A phenylalanine on one of the target's helices is the landmark of this site, lying among other nonpolar side chains with charged residues nearby. The target is a ubiquinol-cytochrome c chaperone domain-containing protein from Oceanibaculum, and its partner is a helical minibinder of 64 residues. All structures and outcomes here are computed predictions, untested by experiment.

Target sequence: MLERLFGRRPAAPDPVYSLYGELVDLARQPEPYLALGVPDTLDGRFEMVSLYVYLTLRRLRSEGKSAAPFSQGLFDAMFADMDQSLRELGAGDLGVGPRVKKMAEAFFGRVSAYDRGLAADDAALSEALRRNLYGTVEPTDGQLAAMVAKMRALETAFAAEPTEGLLAGHLSPALAARKEPS

Starting binder: MLFMKIIIELIEEVEEKMKEEGNEDATLDEIMDYLSEDFYDAVDLIFGMNREELREFLKEVLEK

The predicted pose of the binder on its target:
């Protein structure tokens, strides 16, 4: 039903698509939209998926070139999914290539902003989230602070993910259980 | 691979823009100086390549 708006169902044997599906499931949790002020629009859903993909890529960065093919595959899966979703919503086939390129450039900016925010302090991370996740809306100070805390908790949780599990297309039970608190 | 296709398209776009600005024979180094730090951060994150590694890769792919 709404699977088209968050992406197609991945084929089971491809670990990249398996992991991507798990990340989309995390991005579908209602809490950010219902309680934290993330807009429940195509753009807001894309930003949440992008955030989880970013955190995964950040986690795999320490593995260097050995994980690079997987990281590239995950990026490709996300953008293929977004491209497919936009086509299904009538975004026009002739404009898809330029749109995907613009979306990739925007993702590059998010990588840079989130890296700076996570490396610095809560004010820097708050500004990165305000500009990127909340770009079209005004969260309350409480919502923004809660999202900062959530992102740092997710960074810690992803840092604890075993490499072998991620490359096999799995989130550990501890991280997968976060879907339930929604 | 979509990410590599995007990289190549961005490089070609910069090259074309530089031609429009009068630099018809831009070197790879000149093209790479035009690219943003956000781009290089993403290449590092996704490909695990620093700027010099990307330069060597692009020389081979683009015959520069």
């Amino acid at each position: 039903m709404l699977e088209r708006l968050f992406g197609r169902r991945p084929a089971a044997p491809d670990p990249v698509y398996s992991l991507y599906g798990e990340l989309v499931d995390l991005a579908r949790q209602p809490e950010p939209y219902l309680a934290l002020g993330v807009p429940d629009t195509l753009d807001g859903r894309f930003e949440m998926v992008s955030l989880y993909v970013y955190l995964t890529l950040r986690r795999l960065r320490s593995e260097g070139k050995s994980a690079a093919p997987f990281s590239q595959g995950l990026f490709d899966a996300m953008f293929a999914d977004m491209d497919q979703s936009l086509r299904e919503l009538g975004a026009g086939d002739l404009g898809v290539g330029p749109r995907v390129k613009k979306m990739a450039e925007a993702f590059f900016g998010r990588v840079s902003a989130y890296d700076r925010g996570l490396a610095a302090d809560d004010a820097a991370l708050s500004e990165a989230l305000r500009r990127n996740l909340y770009g079209t809306v005004e969260p309350t100070d409480g919502q923004l602070a809660a999202m900062v805390a959530k992102m740092r908790a997710l960074e810690t949780a992803f840092a604890a993910e075993p490499t072998e599990g991620l490359l096999a297309g799995h989130l550990s039970p501890a991280l997968a259980a976060r879907k339930e608190p929604s | 691979m979509l990410f590599m296709k995007i990289i190549i398209e961005l490089i070609e776009e910069v090259e074309e823009k530089m031609k429009e600005e009068g630099n018809e024979d831009a070197t790879l180094d000149e093209i790479m100086d035009y690219l943003s730090e956000d781009f290089y951060d993403a290449v590092d994150l996704i490909f695990g390549m620093n700027r010099e590694e990307l330069r060597e890769f692009l020389k081979e792919v683009l015959e520069k």

The binder's first and third helices meet at that landmark, target Phe108, and both also rest on target Phe75. Each trial changes the template, meaning the best binder so far.

## Trial 1: Glu9 and Phe39

What's the likely effect of glutamine in place of Glu9 and histidine in place of Phe39? Likely no real change in binding, so neither is kept.

In the first helix, Glu9 only grazes target Lys101, whereas glutamine rests on target Val96. In the third, histidine preserves Phe39's contact with target Phe108 and adds a hydrogen bond to target Glu105. Extra contacts need not make a better design.

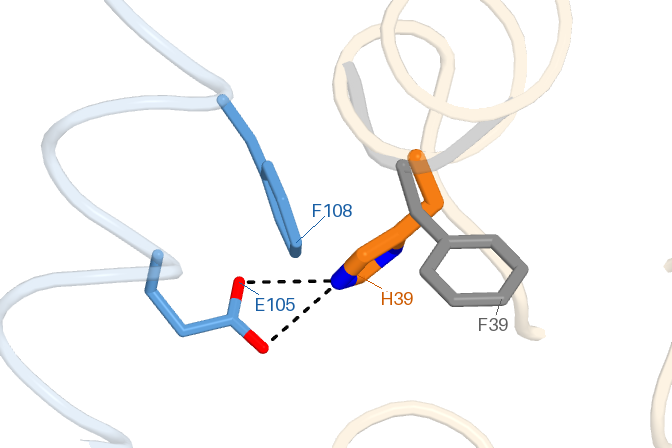
Histidine (orange) in place of Phe39 (gray), with target Glu105 and Phe108 (blue). Throughout, dashed lines are the polar contacts of just the one model drawn; some don't hold up in repeat predictions, and the text doesn't count them.

## Trial 2: Phe3 and Glu13

Could aspartate in place of Phe3 and lysine in place of Glu13 weaken the interaction? Yes, they likely weaken it greatly, and the template stands.

In the first helix, Phe3 lies against target Phe75 and Phe108, while Glu13 forms a salt bridge with target Lys101. The variant cannot be placed reliably. Plausibly, a carboxylate is costly to bury among aromatic rings, and the new lysine may repel Lys101.

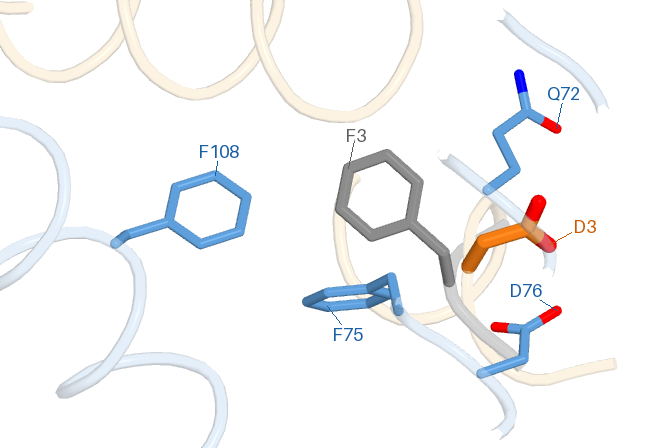
Aspartate in place of Phe3, with target Gln72, Phe75, Asp76 and Phe108.

## Trial 3: Ala42 and Leu45

Is binding gained or reduced with serine in place of Ala42 and glutamate in place of Leu45? Sharply reduced, by prediction, so both are dropped.

These third-helix residues cover largely nonpolar surface: Ala42 meets target Phe108, and Leu45 meets target Tyr54, Leu57 and Val111. No dependable arrangement emerges for the variant, perhaps because its polar groups would give up water without finding partners.

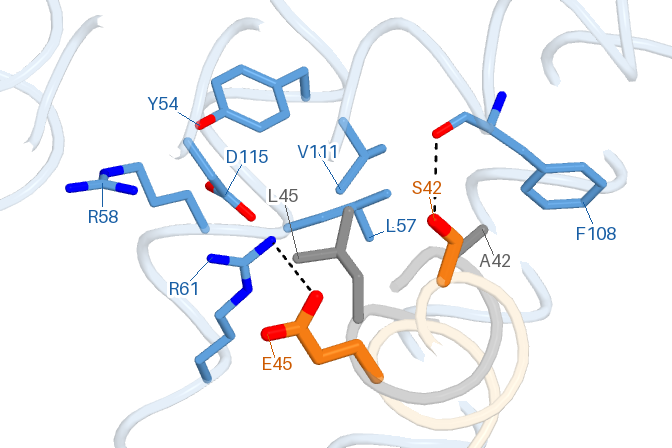
Glutamate in place of Leu45 and serine in place of Ala42, with target Tyr54, Leu57, Phe108 and Val111.

## Trial 4: Ala26 and Phe47

Do glycine in place of Ala26 and alanine in place of Phe47 push affinity up or down? Up, the model predicts, and this variant becomes the template.

Position 26 sits in a loop, with no lasting target contact before or after. Phe47, ending the third helix, leans on target Gln72, while alanine just brushes that residue and target Ala68. The ring seems dispensable, though the contacts do not explain the gain.

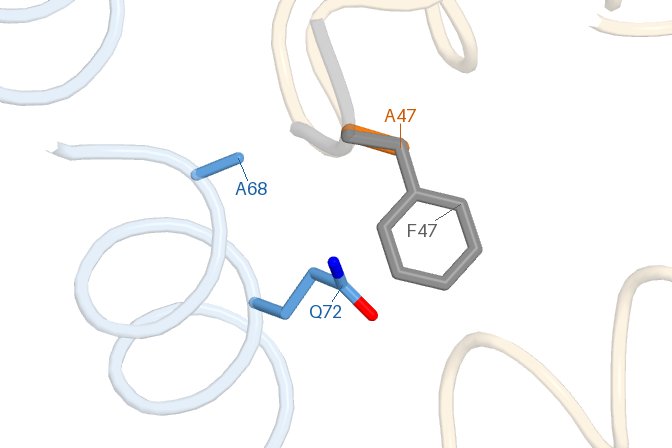
Alanine in place of Phe47, with target Ala68 and Gln72.

## Trial 5: Met4 and Ile31

In the model, do phenylalanine in place of Met4 and alanine in place of Ile31 tighten or loosen the complex? Neither; it holds about as well, and the template stays.

The new first-helix ring settles against target Gln72, which methionine hardly reaches, but binder Phe3 loses its own contact there. One contact may simply replace another. Position 31, in the second helix, has no steady hold on the target either way.

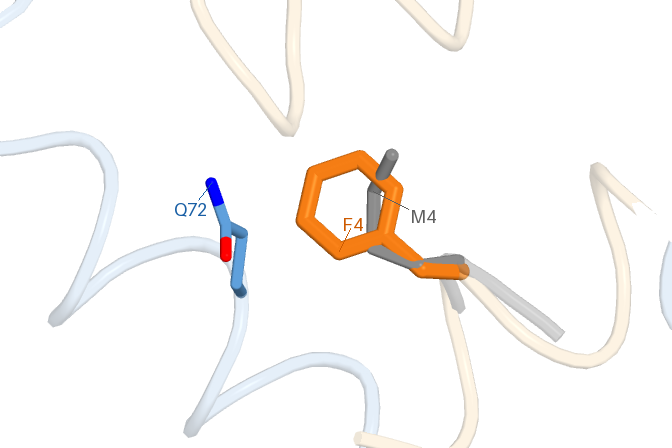
Phenylalanine in place of Met4, with target Gln72.

## Trial 6: Leu45 and Ile46

Is a variant with phenylalanine in place of Leu45 and valine in place of Ile46 expected to bind less well than the template? Yes, it is predicted to bind much less well, and neither change is kept.

Both third-helix positions retain their target neighbours: Tyr54, Leu57, Arg58, Arg61 and Val111 for position 45, and Gln72 and Phe75 for position 46. Contacts alone therefore miss the cause. Shape may matter, with the ring too bulky or valine too short, even though both are hydrophobic.

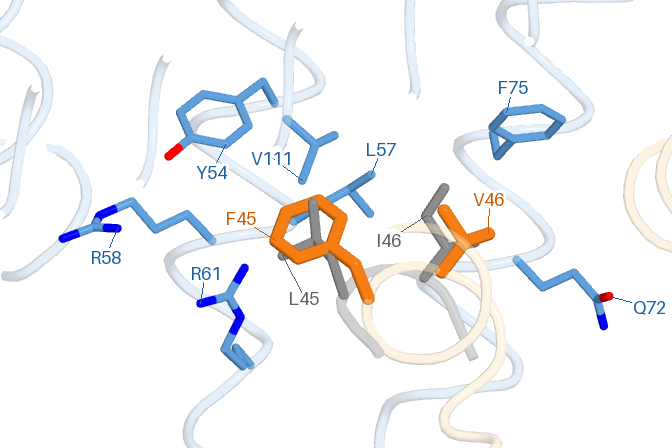
Phenylalanine in place of Leu45 and valine in place of Ile46, with target Tyr54, Leu57, Gln72, Phe75 and Val111.

## Trial 7: Asp38 and Ile46

What's the likely effect of serine in place of Asp38 and glutamine in place of Ile46? Likely a large loss in binding, so the template stands.

Asp38, in the third helix, lies over target Phe108 and Gly109 and hydrogen-bonds to target Ser112. The variant's placement is uncertain, but serine may be too short for that bond, and glutamine would bring a polar amide against target Phe75.

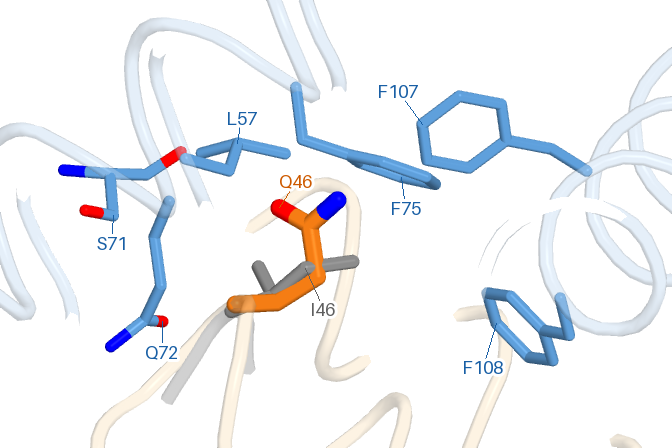
Glutamine in place of Ile46, overlaid on the template's pose, with target Leu57, Gln72, Phe75 and Phe107.

## Trial 8: Glu9 and Gly48

Could arginine in place of Glu9 and isoleucine in place of Gly48 weaken the interaction? Yes, a severe weakening is predicted, and both are discarded.

Gly48 sits in the loop after the third helix, skimming target Lys65 and Ala68. With no trustworthy structure for the variant, the cause is a guess: branched isoleucine may strain a turn that suits glycine, or arginine may repel target Lys101, which Glu9 grazes.

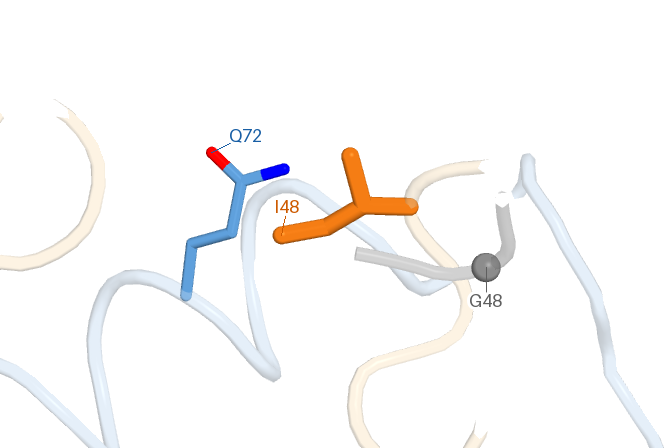
Isoleucine in place of Gly48, with target Gln72.

## Trial 9: Ile46 and Glu53

Is binding gained or reduced with histidine in place of Ile46 and glutamine in place of Glu53? Greatly reduced, the model predicts, leaving the template as it is.

Glu53, in the fourth helix, forms a salt bridge with target Lys65 that neutral glutamine cannot make. Flat, polar histidine is probably also a poor substitute for isoleucine beside target Phe75. The variant finds no convincing fit in which to check either idea.

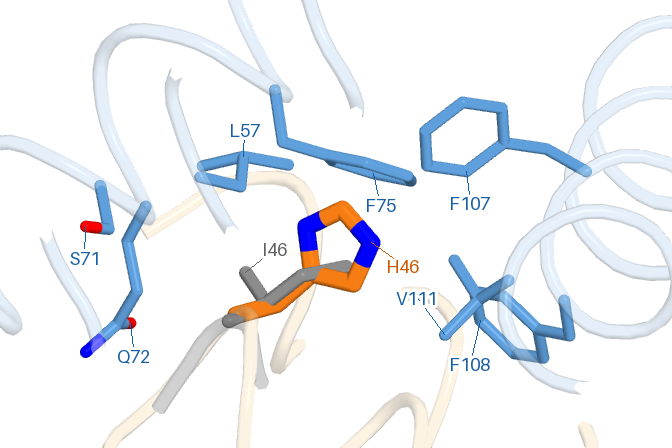
Histidine in place of Ile46, overlaid on the template's pose, with target Leu57, Gln72, Phe75 and Val111.

## Trial 10: Asp38 and Phe39

Would you say tryptophan in place of Asp38 and tyrosine in place of Phe39 push affinity up or down? Down, by prediction, so neither carries forward.

Tryptophan still meets target Phe108 but gives up aspartate's contact with target Gly109 and its hydrogen bond to target Ser112. Position 39 trades a glancing touch on Phe108 for one on target Glu105. Added aromatic bulk apparently fails to repay the lost polar bond.

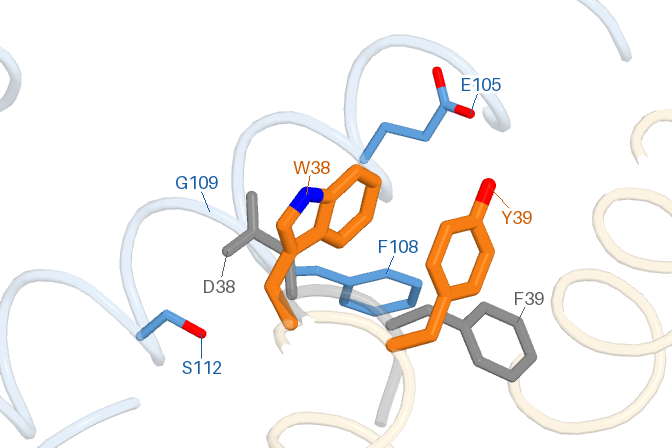
Tryptophan in place of Asp38 and tyrosine in place of Phe39, with target Glu105, Phe108, Gly109 and Ser112.

## Trial 11: Leu2 and Ile46

In the model, do phenylalanine in place of Leu2 and threonine in place of Ile46 tighten or loosen the complex? They loosen it greatly and are dropped.

Leu2 opens the first helix, touching target Asp76 and Phe79 and hydrogen-bonding to Asp76 through the backbone. The variant cannot be positioned with confidence. Threonine branches like isoleucine, but its smaller size and hydroxyl may suit target Phe75 poorly; the larger ring at position 2 could also interfere.

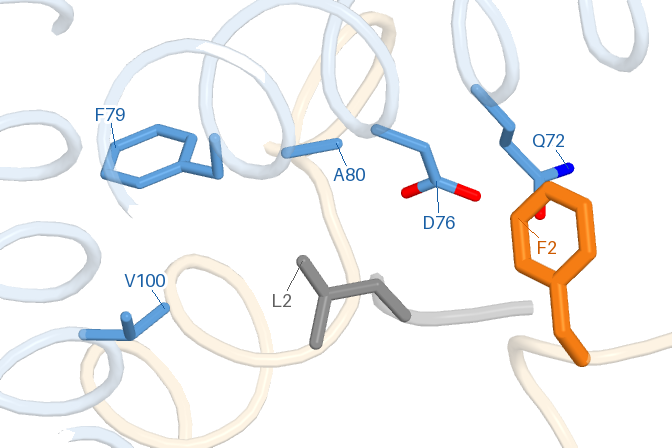
Phenylalanine in place of Leu2, overlaid on the template's pose, with target Asp76, Phe79 and Val100.

## Trial 12: Phe3 and Glu53

Are methionine in place of Phe3 and lysine in place of Glu53 expected to weaken the hold on the target? Yes, predicted binding is far weaker, and the template stays.

Methionine keeps Phe3's contacts with target Phe75 and Phe108 and the backbone bond to target Asp76, but loses target Gln72. Lysine turns the salt bridge with target Lys65 into a meeting of positive charges. Repulsion is a reasonable suspect, though the missing aromatic ring may matter too.

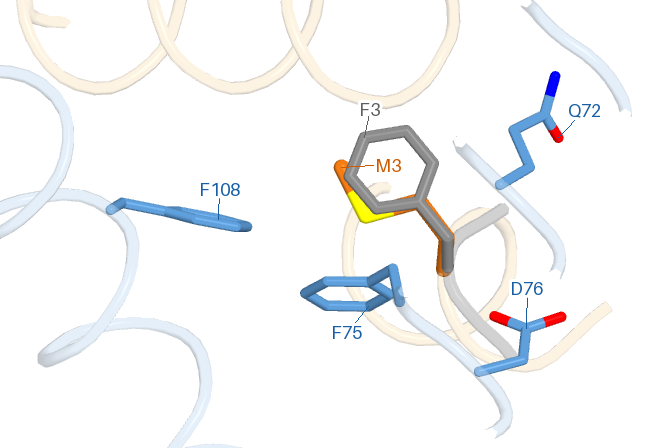
Methionine in place of Phe3, with target Gln72, Phe75, Asp76 and Phe108.

## Trial 13: Ile46 and Glu53

What's the likely effect of asparagine in place of Ile46 and glutamine in place of Glu53? Likely a heavy loss in binding, so both are set aside.

Again no reliable complex emerges. Presumably the small amide cannot reproduce isoleucine's fit against target Gln72 and Phe75. As in trial 9, however, the charge that pairs with target Lys65 is also gone, so the causes remain entangled.

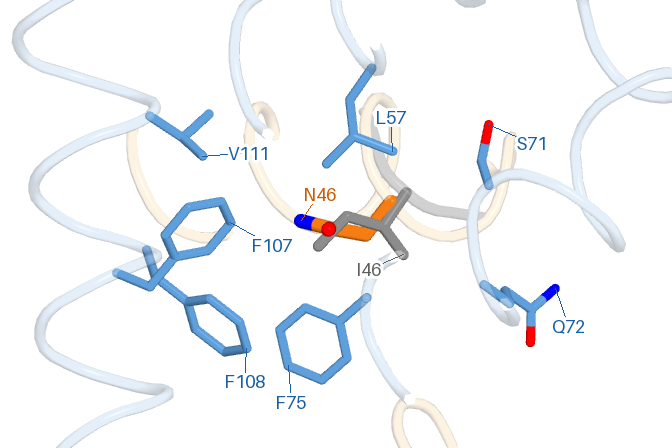
Asparagine in place of Ile46, overlaid on the template's pose, with target Leu57, Gln72, Phe75 and Phe107.

## Trial 14: Ile31 and Tyr40

Could alanine in place of Ile31 and phenylalanine in place of Tyr40 weaken the interaction? Unlikely; they are predicted to strengthen it, and the variant becomes the template.

Neither position, in the second and third helices respectively, steadily touches the target before or after. Elsewhere, binder Ile6 gains contact with target Val100, and binder Ile46 with target Leu57, suggesting that the helices settle differently. The same alanine brings no gain in trial 5, which hints at position 40, but neither change is tried alone.

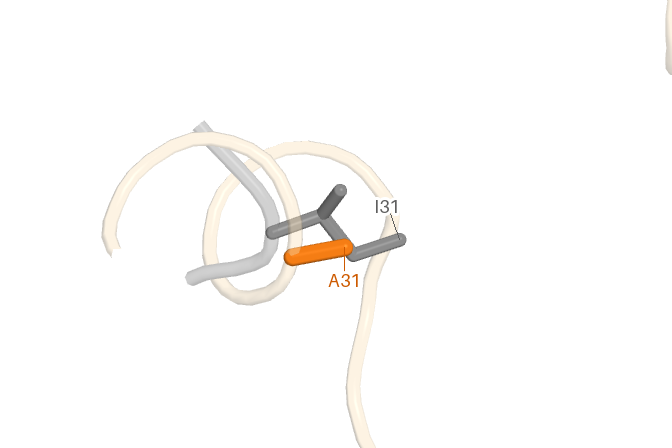
Alanine in place of Ile31, with no target residue near enough to draw.

## Trial 15: Leu2 and Ile7

Is binding gained or reduced with lysine in place of Leu2 and glutamine in place of Ile7? Much reduced, by prediction, and neither is kept.

In the template's first helix, Leu2 holds target Asp76 and Ile7 rests on target Phe108. Lysine makes no lasting contact, and glutamine merely skims target Phe75. The binder shifts, and its Phe3 loses all three of those target residues. Polar replacements seem to unseat this hydrophobic face.

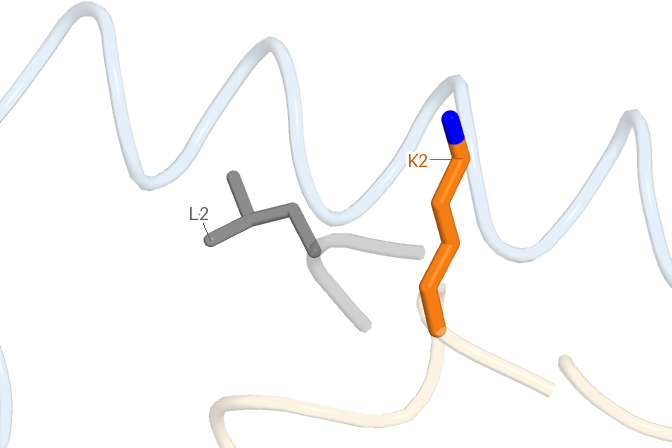
Lysine in place of Leu2, with the template overlaid on the variant's pose and no target residue near enough to draw.

## What the target wants

The best design comes from trial 14 and is predicted to bind far better than the start. It carries glycine in place of Ala26, alanine in place of Ile31, phenylalanine in place of Tyr40 and alanine in place of Phe47.

Final binder: MLFMKIIIELIEEVEEKMKEEGNEDGTLDEAMDYLSEDFFDAVDLIAGMNREELREFLKEVLEK

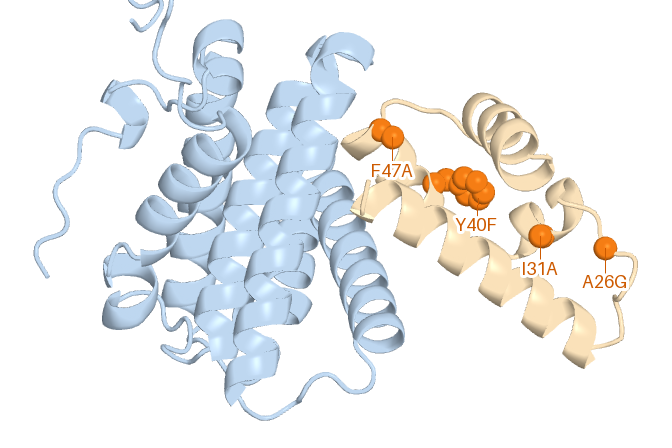
The final complex, with the target pale blue, the binder pale orange and side chains that differ from the start as orange spheres.

The predictions favor a closely fitted hydrophobic face over target Phe75 and Phe108. The binder's first helix supplies aromatic Phe3 and aliphatic Leu2, Ile6, Ile7 and Leu10. Its third supplies small Ala42 and branched Leu45 and Ile46, the last two reaching target Leu57.

Around this core, they favor keeping the binder's acidic Asp38 and Asp41 beside target Ser112, its Glu53 and flexible Gly48 beside target Lys65, and the backbone bonds between its first residues and target Asp76.

Because changes come in pairs, these preferences are inferences. The predictions argue against putting polar groups on the hydrophobic face, resizing positions 45 and 46 together, or removing the negative charge at position 53. The predicted gains come from smaller side chains at or beyond the edge of the interface, with the core residues left intact.